Client: A methionine lies among valines on my target, a virion structural protein, where my 73-residue minibinder is modelled to sit.

The target sequence is: MSTAGFEVYNDLNQLVISSNFPVMNMSQVGVANCVMIDPYNSEGRVMYPGGAIRYDFPIVALKPLTLNLFPRLGGVTANPSDWNDRRFVGLRFLAQNWNFAPVTGQVQAYLFEAFAIDSGSKFGMQSFDESGRLLFDSESVAMRVVKVGKPADATYDGYQDHGSGVGFGGYRTLFYSVPWPNDAEAYVEVSGGTYTSGGEGSGGVWGFVGNFKRLTLAYTYMKDYGLGGYTPGSVMFVKRT

The starting binder is: MPDPDKEYIIDASLGSEDGDLVLYVRVFREDKEDVLEILEQLLDGMNLEIVSVELDDEDEEHVWYRIFIELKS

In silico complex, binder last:
């Protein structure tokens, strides 16, 4: 396969657009079962079937299945026999509540990869590279954006203060929610937002608070530094085609 | 005309400005038109379209674009 092309990453260094669109195919839909690993984090994993080994990060779309679970892609599950290679056999997810407490629960992950997964269908077309690796299967699933959750669609849901003992005046978390579209299966993060002043060490995470009908951006900043001119970020809602 | 064997983009990222989706790309000056053609095709496959392109900066070797994107109408 030619290497002509490019990859586009969001603020969290997660792949969101690849030159292999639209031929990227979903290789797996999995559920990470996150359990507490330390006082701040829960961890869960999604493994490729049959111990399959990958070199390239997929596009990862998420749907939290537990309220107050704010997931992040935390890395890869390395291939034990080739530790020094970028190769991996699965993905690792970290989870917290918006106030940095660990949360036991589940997140559904949709993995979209450049290499096609054999659909098992007897109908359609398939193509292969020089080494016999499946490149295209007309029965395979692709990712489509069905809606962009923008600040104009957001409801400001107030704030909560926390971390009173941690210095810097503690934390303040702002909440902005957007409707979850009826036809969306998952989201892909674009941005936590922008600000014009303050905001040192600030950041946002996405998850469900209270219900599964609205996706919430929880944006946290240190109160002593303030946060001026803040505009909440955007999220892409996606489905399988 | 885009060359499928060529690397066109040096840097690329997706963000938002006032809620709009924005692609930030750095490309070689000689490739600036080809890159836009490639991006249009890629975004179309995702059900997205380019609304406008702004020249952010340029020098003798490179062009930096801010490319505004929306859901296809």
């Amino acid at each position: 396969m030619s290497t002509a092309g490019f990859e586009v990453y969001n603020d969290l260094n997660q792949l969101v657009i690849s030159s292999n669109f639209p031929v990227m195919n979903m290789s797996q839909v999995g559920v990470a079962n996150c359990v507490m690993i330390d006082p701040y984090n829960s961890e869960g994993r999604v493994m490729y079937p049959g111990g399959a080994i990958r070199y390239d990060f997929p596009i990862v779309a998420l749907k939290p299945l537990t309220l107050n679970l704010f997931p992040r892609l935390g890395g890869v599950t390395a291939n034990p026999s080739d530790w020094n290679d970028r190769r991996f056999v699965g993905l690792r997810f970290l989870a917290q509540n918006w106030n940095f407490a660990p949360v036991t629960g589940q997140v559904q992950a949709y993995l979209f990869e450049a290499f096609a997964i054999d659909s098992g269908s007897k109908f359609g077309m398939q193509s292969f590279d020089e080494s016999g690796r499946l490149l295209f299967d007309s029965e395979s699933v692709a990712m489509r954006v069905v809606k962009v959750g923008k600040p104009a669609d957001a409801t400001y849901d107030g704030y909560q203060d926390h971390g009173s003992g941690v210095g810097f005046g503690g934390y303040r978390t702002l909440f902005y929610s957007v409707p979850w579209p009826n036809d969306a299966e998952a989201y892909v993060e674009v941005s936590g937002g922008t600000y014009t002043s303050g905001g040192e060490g600030s950041g946002g995470v996405w998850g469900f608070v209270g219900n599964f009908k609205r996706l919430t951006l929880a944006y946290t900043y240190m109160k002593d530094y303030g946060l001026g001119g803040y505009t909440p970020g955007s999220v892409m809602f996606v489905k399988r085609t | 005309m885009p060359d499928p064997d060529k690397e066109y983009i040096i840097d690329a990222s997706l963000g938002s400005e006032d809620g709009d989706l924005v692609l930030y790309v750095r490309v070689f000056r000689e490739d600036k038109e080809d890159v836009l053609e490639i991006l249009e095709q890629l975004l179309d496959g995702m059900n997205l379209e380019i609304v406008s392109v702004e020249l952010d900066d340029e020098d003798e070797e490179h062009v930096w674009y801010r490319i505004f994107i929306e859901l296809k109408s």

Consultant: Every structure here is computed, and every change in binding is a prediction rather than a measurement.

Client: Take arginine in place of the binder's Glu7, alanine in place of Leu14 and lysine in place of Gly15. Glu7, in a loop, grazes target Ala4 and Gly5. On the first strand, Leu14 pairs its backbone with target Tyr9 and rests against Val16, Val190 and Met236, while Gly15 skims Val190. Do these edits weaken the interaction?

Consultant: Yes, the predicted interaction is far weaker, and the binder cannot be placed reliably. Losing leucine's hydrophobic contact may contribute, but the edits are not separated. The starting binder remains the working design.

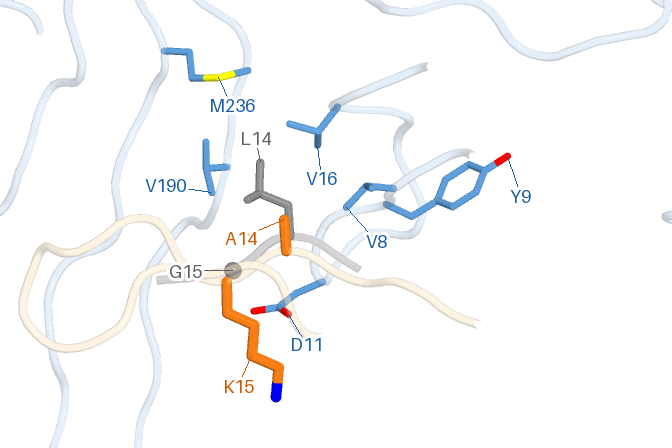
Alanine in place of Leu14 and lysine in place of Gly15 near target Tyr9, Val190 and Met236, with old side chains gray, new ones orange and target residues blue. Only one of the repeated predictions is pictured each time, with dashes for its possible hydrogen bonds; some don't hold up in repeat predictions, and the text doesn't count them.

Client: Which way does affinity shift with methionine in place of Leu23 and isoleucine in place of Leu42? Leu23, on the second strand, touches target Val8; Leu42, in the helix, touches target Phe6, Ser19 and Phe21.

Consultant: Upward; predicted affinity rises, and this becomes the working design. Met23 has no lasting contact, while Ile42 meets target Ile17, Pro22 and Met24. The binder shifts, giving up first-strand contacts with target Phe6, Val8 and Tyr9. Its Pro4 now hydrogen-bonds to target Asn20, its Glu7 meets Val16, and its Tyr8 pairs backbones with Ile17. The new seating may explain the gain, though neither edit can take sole credit.

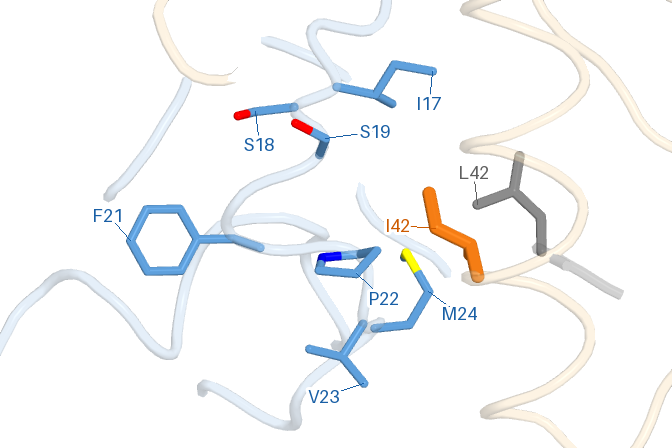
Isoleucine in place of Leu42, with target Ile17, Phe21, Pro22 and Met24.

Client: On the first strand, consider lysine in place of Ile9, aspartate in place of Ser13 and isoleucine in place of Leu14. Ile9 touches target Gln14, Ser13 touches target Asp11, and Leu14 now only brushes target Val190 and Met236. Should this enhance or reduce affinity?

Consultant: It is expected to enhance it, and all three edits carry forward. Lys9 grazes target Leu15 and Val16. Asp13 meets target Leu12 and hydrogen-bonds to Ser191. Ile14 sits against target Val190, and both it and binder Ser16 pair backbones with target Ser191. Isoleucine favors an extended backbone, which may help align this stretch, but its share is not isolated.

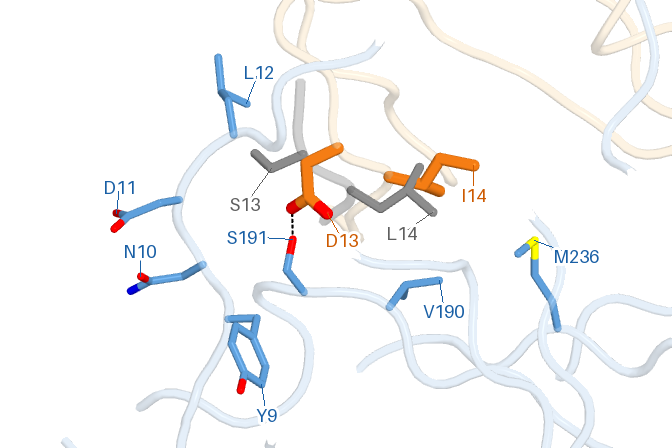
Aspartate in place of Ser13 and isoleucine in place of Leu14, with target Leu12, Val190 and Ser191.

Client: Binder Pro4, in a loop, hydrogen-bonds through its backbone to target Asn20. Does leucine in place of Pro4 weaken the interaction?

Consultant: No, the predicted interaction is essentially unaffected. Leucine makes the same backbone bond, so the side chain probably matters little. The working design keeps proline.

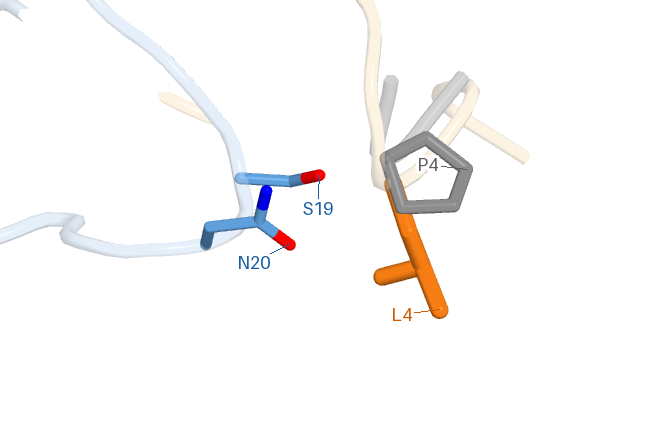
Leucine in place of Pro4, with target Ser19 and Asn20.

Client: Predict the direction for histidine in place of Gly19 with serine in place of Leu71. The loop backbone at Gly19 bonds to target Ser234, and Leu71, on the fourth strand, lies against target Val145 and Val146.

Consultant: Downward; predicted affinity drops steeply, so neither edit stays. His19 meets target Ala152, and Ser71 meets target Lys147. The binder slides toward target Phe6 and Val8, losing its backbone pairing with Ile17. Serine probably covers the valines poorly, and histidine may not suit a loop shaped around glycine.

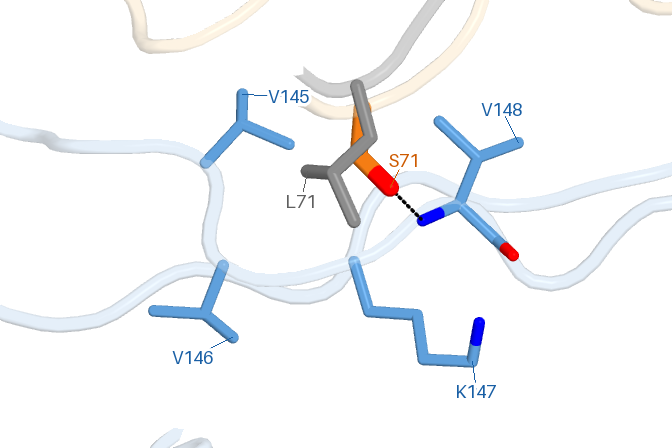
Serine in place of Leu71, with target Val145, Val146 and Lys147.

Client: What about glutamine in place of Gly15 and tyrosine in place of Met46? Gly15 lightly contacts target Val190 and Ser191. Met46, in the helix, nestles against target Met24 and Met143 and pairs backbones with Val145. Enhancing or reducing?

Consultant: Expected to be strongly reducing, and the working design stands. Tyr46 keeps those partners and adds target Ile17, Ile59 and a hydrogen bond to the Ser18 backbone. Gln15 makes only glancing contacts, and the binder sits differently. The added contacts do not explain the loss; a rigid ring or extra bulk at the glycine may force a poorer seating.

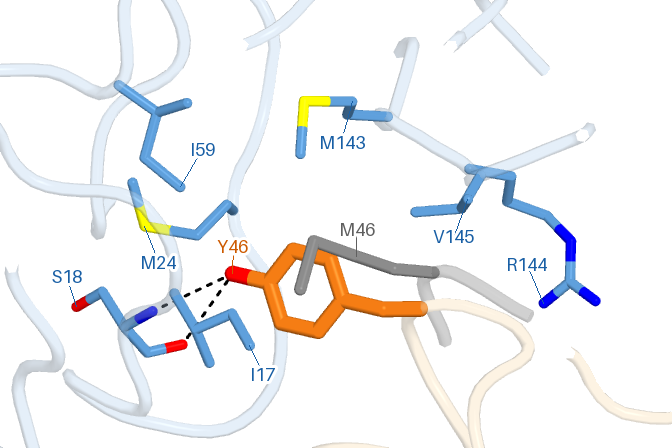
Tyrosine in place of Met46, with target Ser18, Met24, Met143 and Val145.

Client: Consider alanine in place of Tyr8, glutamine in place of Ala12 and alanine in place of Leu71. On the first strand, Tyr8 and Ala12 pair backbones with target Ile17 and Asn13 respectively; Leu71 covers target Val145 and Val146. Does this weaken the interaction?

Consultant: Yes, it is predicted to weaken greatly, with no dependable placement, so the variant is dropped. Alanine can still make backbone bonds, which suggests lost side-chain bulk as one cause, though no single edit can be blamed.

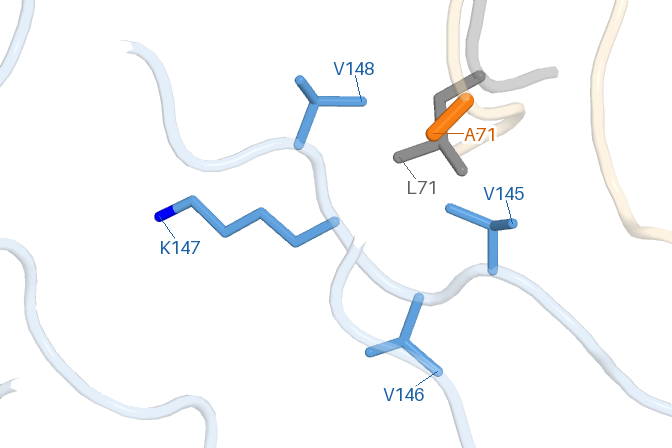
Alanine in place of Leu71, with target Val145, Val146 and Val148.

Client: Where does affinity go with glutamine in place of Gly15, asparagine in place of Leu21 and aspartate in place of Gln41? Gly15 skims target Val190 and Ser191. Leu21, on the second strand, contacts target Val148, Val190 and Met236, and helical Gln41 touches target Pro22.

Consultant: Downward, by a large predicted margin, so none is kept. Gln15 hydrogen-bonds to target Ser191, and Asp41 has no stable partner. Asn21 keeps target Val190 and bonds to Ser234, but leaves Val148 and Met236. The binder again slips toward target Phe6 and Val8. The new hydrogen bonds plausibly fail to repay the uncovering of a hydrophobic patch.

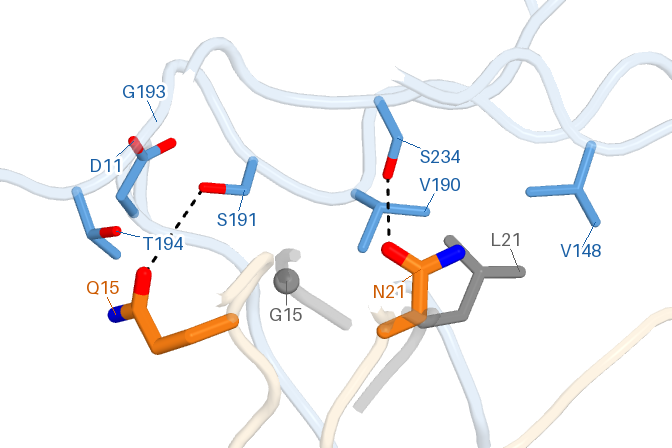
Asparagine in place of Leu21 and glutamine in place of Gly15, with target Val148, Val190, Ser191 and Ser234.

Client: Is methionine in place of Gln41, the helix residue against target Pro22, expected to enhance or reduce affinity?

Consultant: It is expected to do neither, and glutamine stays. Methionine touches the same proline, suggesting that either long, uncharged side chain serves.

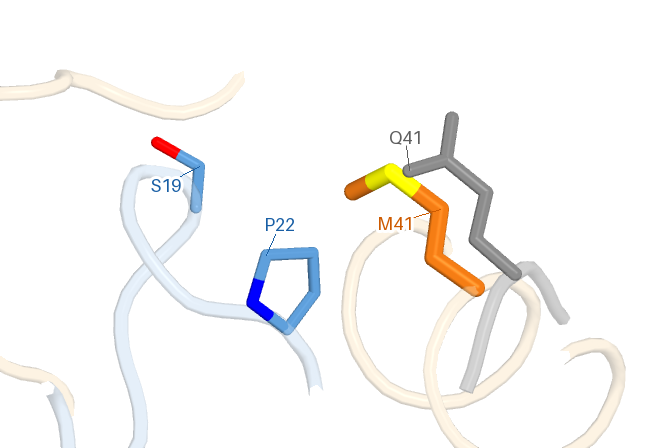
Methionine in place of Gln41, with target Ser19 and Pro22.

Client: Binder Ser16, on the first strand, pairs backbones with target Ser191, touches Gly233 and hydrogen-bonds to the Ser234 backbone. Does leucine in place of Ser16 weaken the interaction?

Consultant: Yes, the modelled interaction is far weaker, so serine stays. Leucine contacts target Val190, Ser191 and Ser234, but binder Asp13 and Ile14 lose bonds to Ser191, and binder Gly19 loses its bond to Ser234. This lone edit suggests that a small hydroxyl side chain supports a hydrogen-bond network that leucine disrupts.

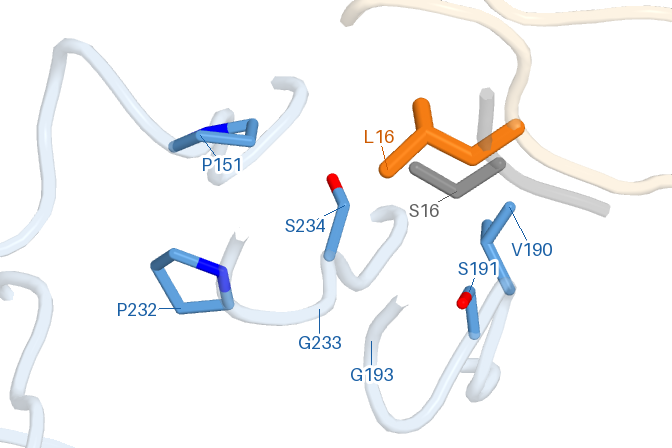
Leucine in place of Ser16, with target Ser191, Gly233 and Ser234.

Client: Predict the shift for arginine in place of Glu7 alone. That loop glutamate now leans on target Val16.

Consultant: Neither direction; predicted affinity is about unchanged, and glutamate stays. Arginine keeps the valine contact and adds a salt bridge to target Asp118. Such a pairing may only just repay the cost of taking both charges from water.

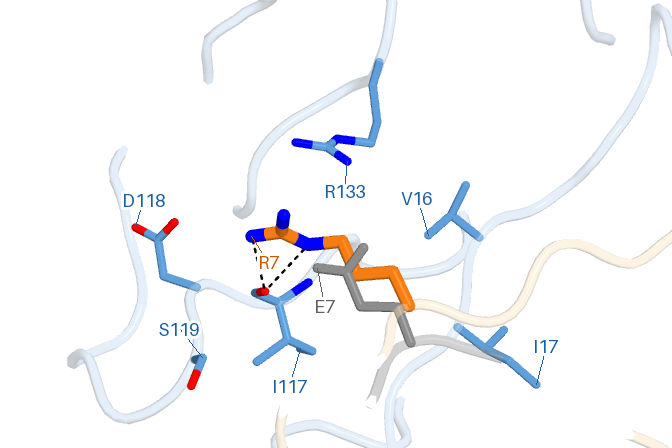
Arginine in place of Glu7, with target Val16 and Asp118.

Client: And alanine in place of Glu7 with lysine in place of Ile14? Glu7 touches target Val16, while Ile14 lies on target Val190 and bonds through its backbone to Ser191. Enhancing or reducing?

Consultant: Expected to be sharply reducing, so both are set aside. Neither new residue holds a contact. The binder shifts, losing backbone pairing with target Leu15 and Ile17, although its Glu70 gains a salt bridge to target Lys150. Since position 7 tolerates other changes, a charge facing the target's Val190 is the likelier cause.

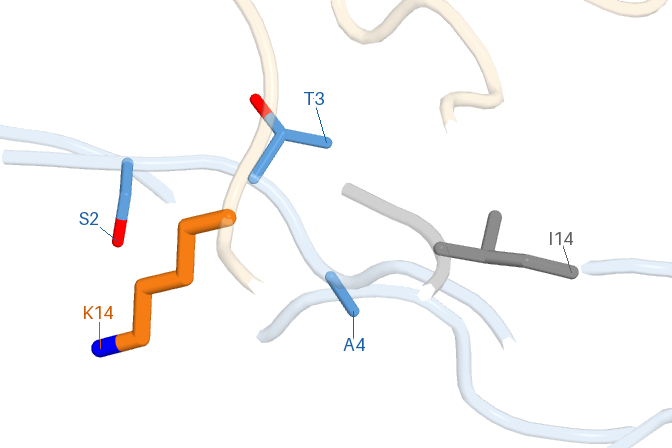
Lysine in place of Ile14, with the old binder overlaid on the new pose, near target Ser2, Thr3 and Ala4.

Client: Take leucine in place of Glu7, asparagine in place of Asp11 and glutamate in place of Arg26. Glu7 meets target Val16. Asp11, on the first strand, contacts target Leu12, which Arg26 on the second strand only grazes. Does this weaken the interaction?

Consultant: No, predicted binding is essentially unaffected, and the working design stands. Leu7 keeps the valine contact, Asn11 bonds to the backbone of target Gln14, and Glu26 has no persistent partner. These positions seem permissive, though opposing effects could cancel.

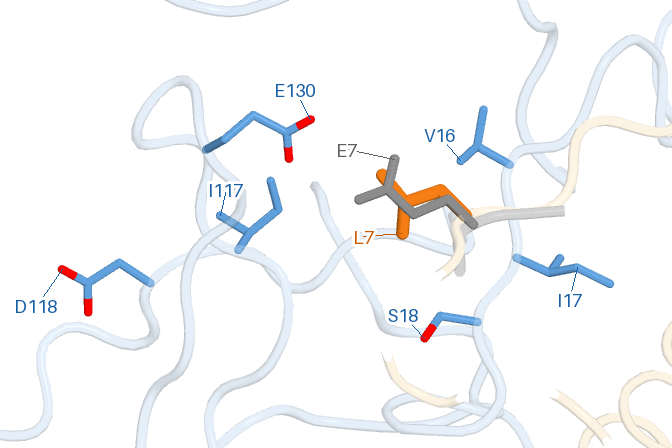
Leucine in place of Glu7, with target Val16, Ile17 and Asp118.

Client: Which direction for glutamine in place of Tyr8 and histidine in place of Ile38? Tyr8 pairs backbones with target Ile17, and helical Ile38 lies across target Ile17, Ser18 and Ser19.

Consultant: Downward; computed affinity falls a long way, and neither is kept. Gln8 loses steady contact, and His38 retains only target Ser18. The binder moves, and its Ile10 no longer pairs with target Leu15. Both old residues meet target Ile17, so more polar replacements may loosen that region.

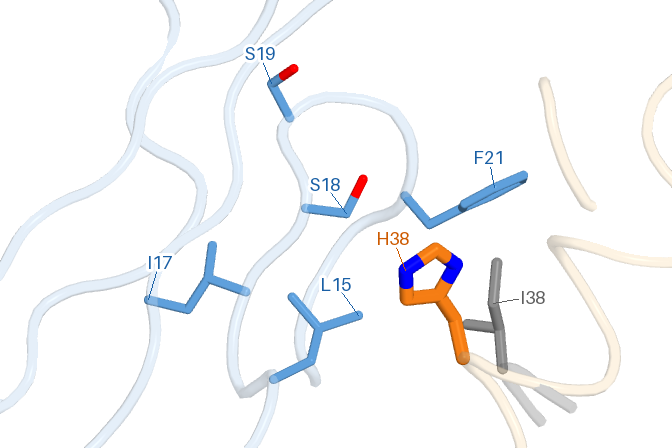
Histidine in place of Ile38, with target Ile17, Ser18 and Ser19.

Client: Binder Ala12, on the first strand, pairs backbones with target Asn13. Is tryptophan in place of Ala12 expected to enhance or reduce affinity?

Consultant: It is expected to enhance it, and joins the working design. Trp12 keeps the backbone bond and reaches target Leu15, Met24 and Ile59, probably covering hydrophobic surface that alanine is too short to reach. Elsewhere, binder Tyr24 gains contact with target Val8 and Tyr9, and binder Trp64 also meets that tyrosine.

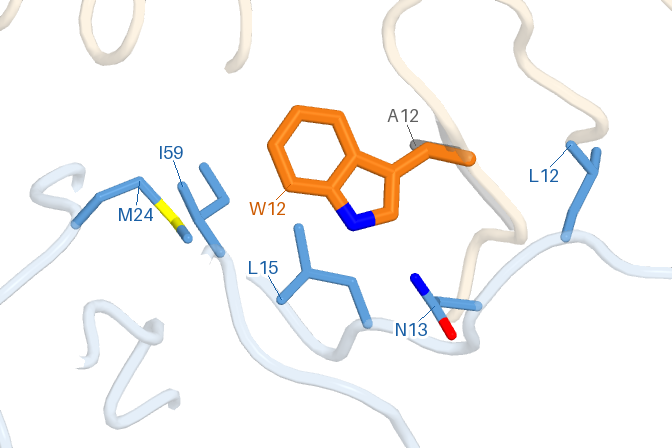
Tryptophan in place of Ala12, with target Asn13, Leu15, Met24 and Ile59.

Client: Which design comes out best overall?

Consultant: The one carrying Lys9, Trp12, Asp13, Ile14, Met23 and Ile42. It is predicted to bind far better than the start, with a confidently modelled interface.

Its sequence is: MPDPDKEYKIDWDIGSEDGDLVMYVRVFREDKEDVLEILEQILDGMNLEIVSVELDDEDEEHVWYRIFIELKS

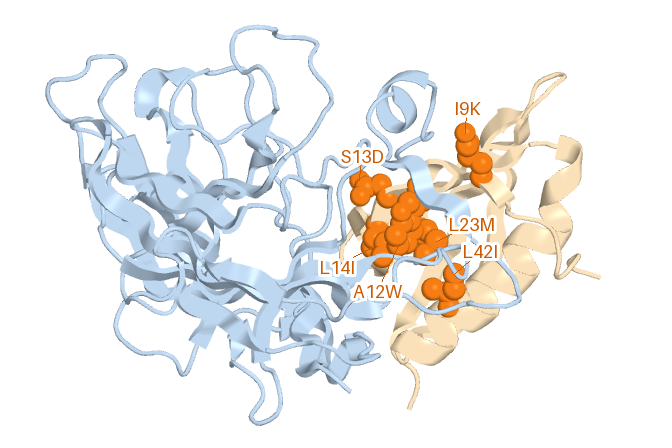
The whole final complex, with the target pale blue, the binder pale orange and side chains that differ from the start as orange spheres.

Client: So what does this target want from a binder?

Consultant: The predictions favor backbone pairing backed by hydrophobic cover. Binder positions 8, 10 and 12 pair with target Ile17, Leu15 and Asn13, positions 14 and 16 with target Ser191, and position 46 with target Val145. Single edits give the clearest preferences: a large aromatic at 12, and serine rather than a bulky hydrophobic residue at 16.

Less directly, combined edits favor isoleucine at 14 and leucine at 21 around target Val190, isoleucines at 38 and 42 over target Ile17, tyrosine at 8, flexible methionine at 46, and leucine at 71 against target Val145 and Val146. The edits at binder positions 4, 7, 11, 26 and 41 show no predicted gain, even with an added salt bridge. The predictions disfavor variants that shrink the hydrophobic anchors, make them polar or enlarge the glycines at 15 and 19, and new contacts do not rescue those that lose the strand pairing.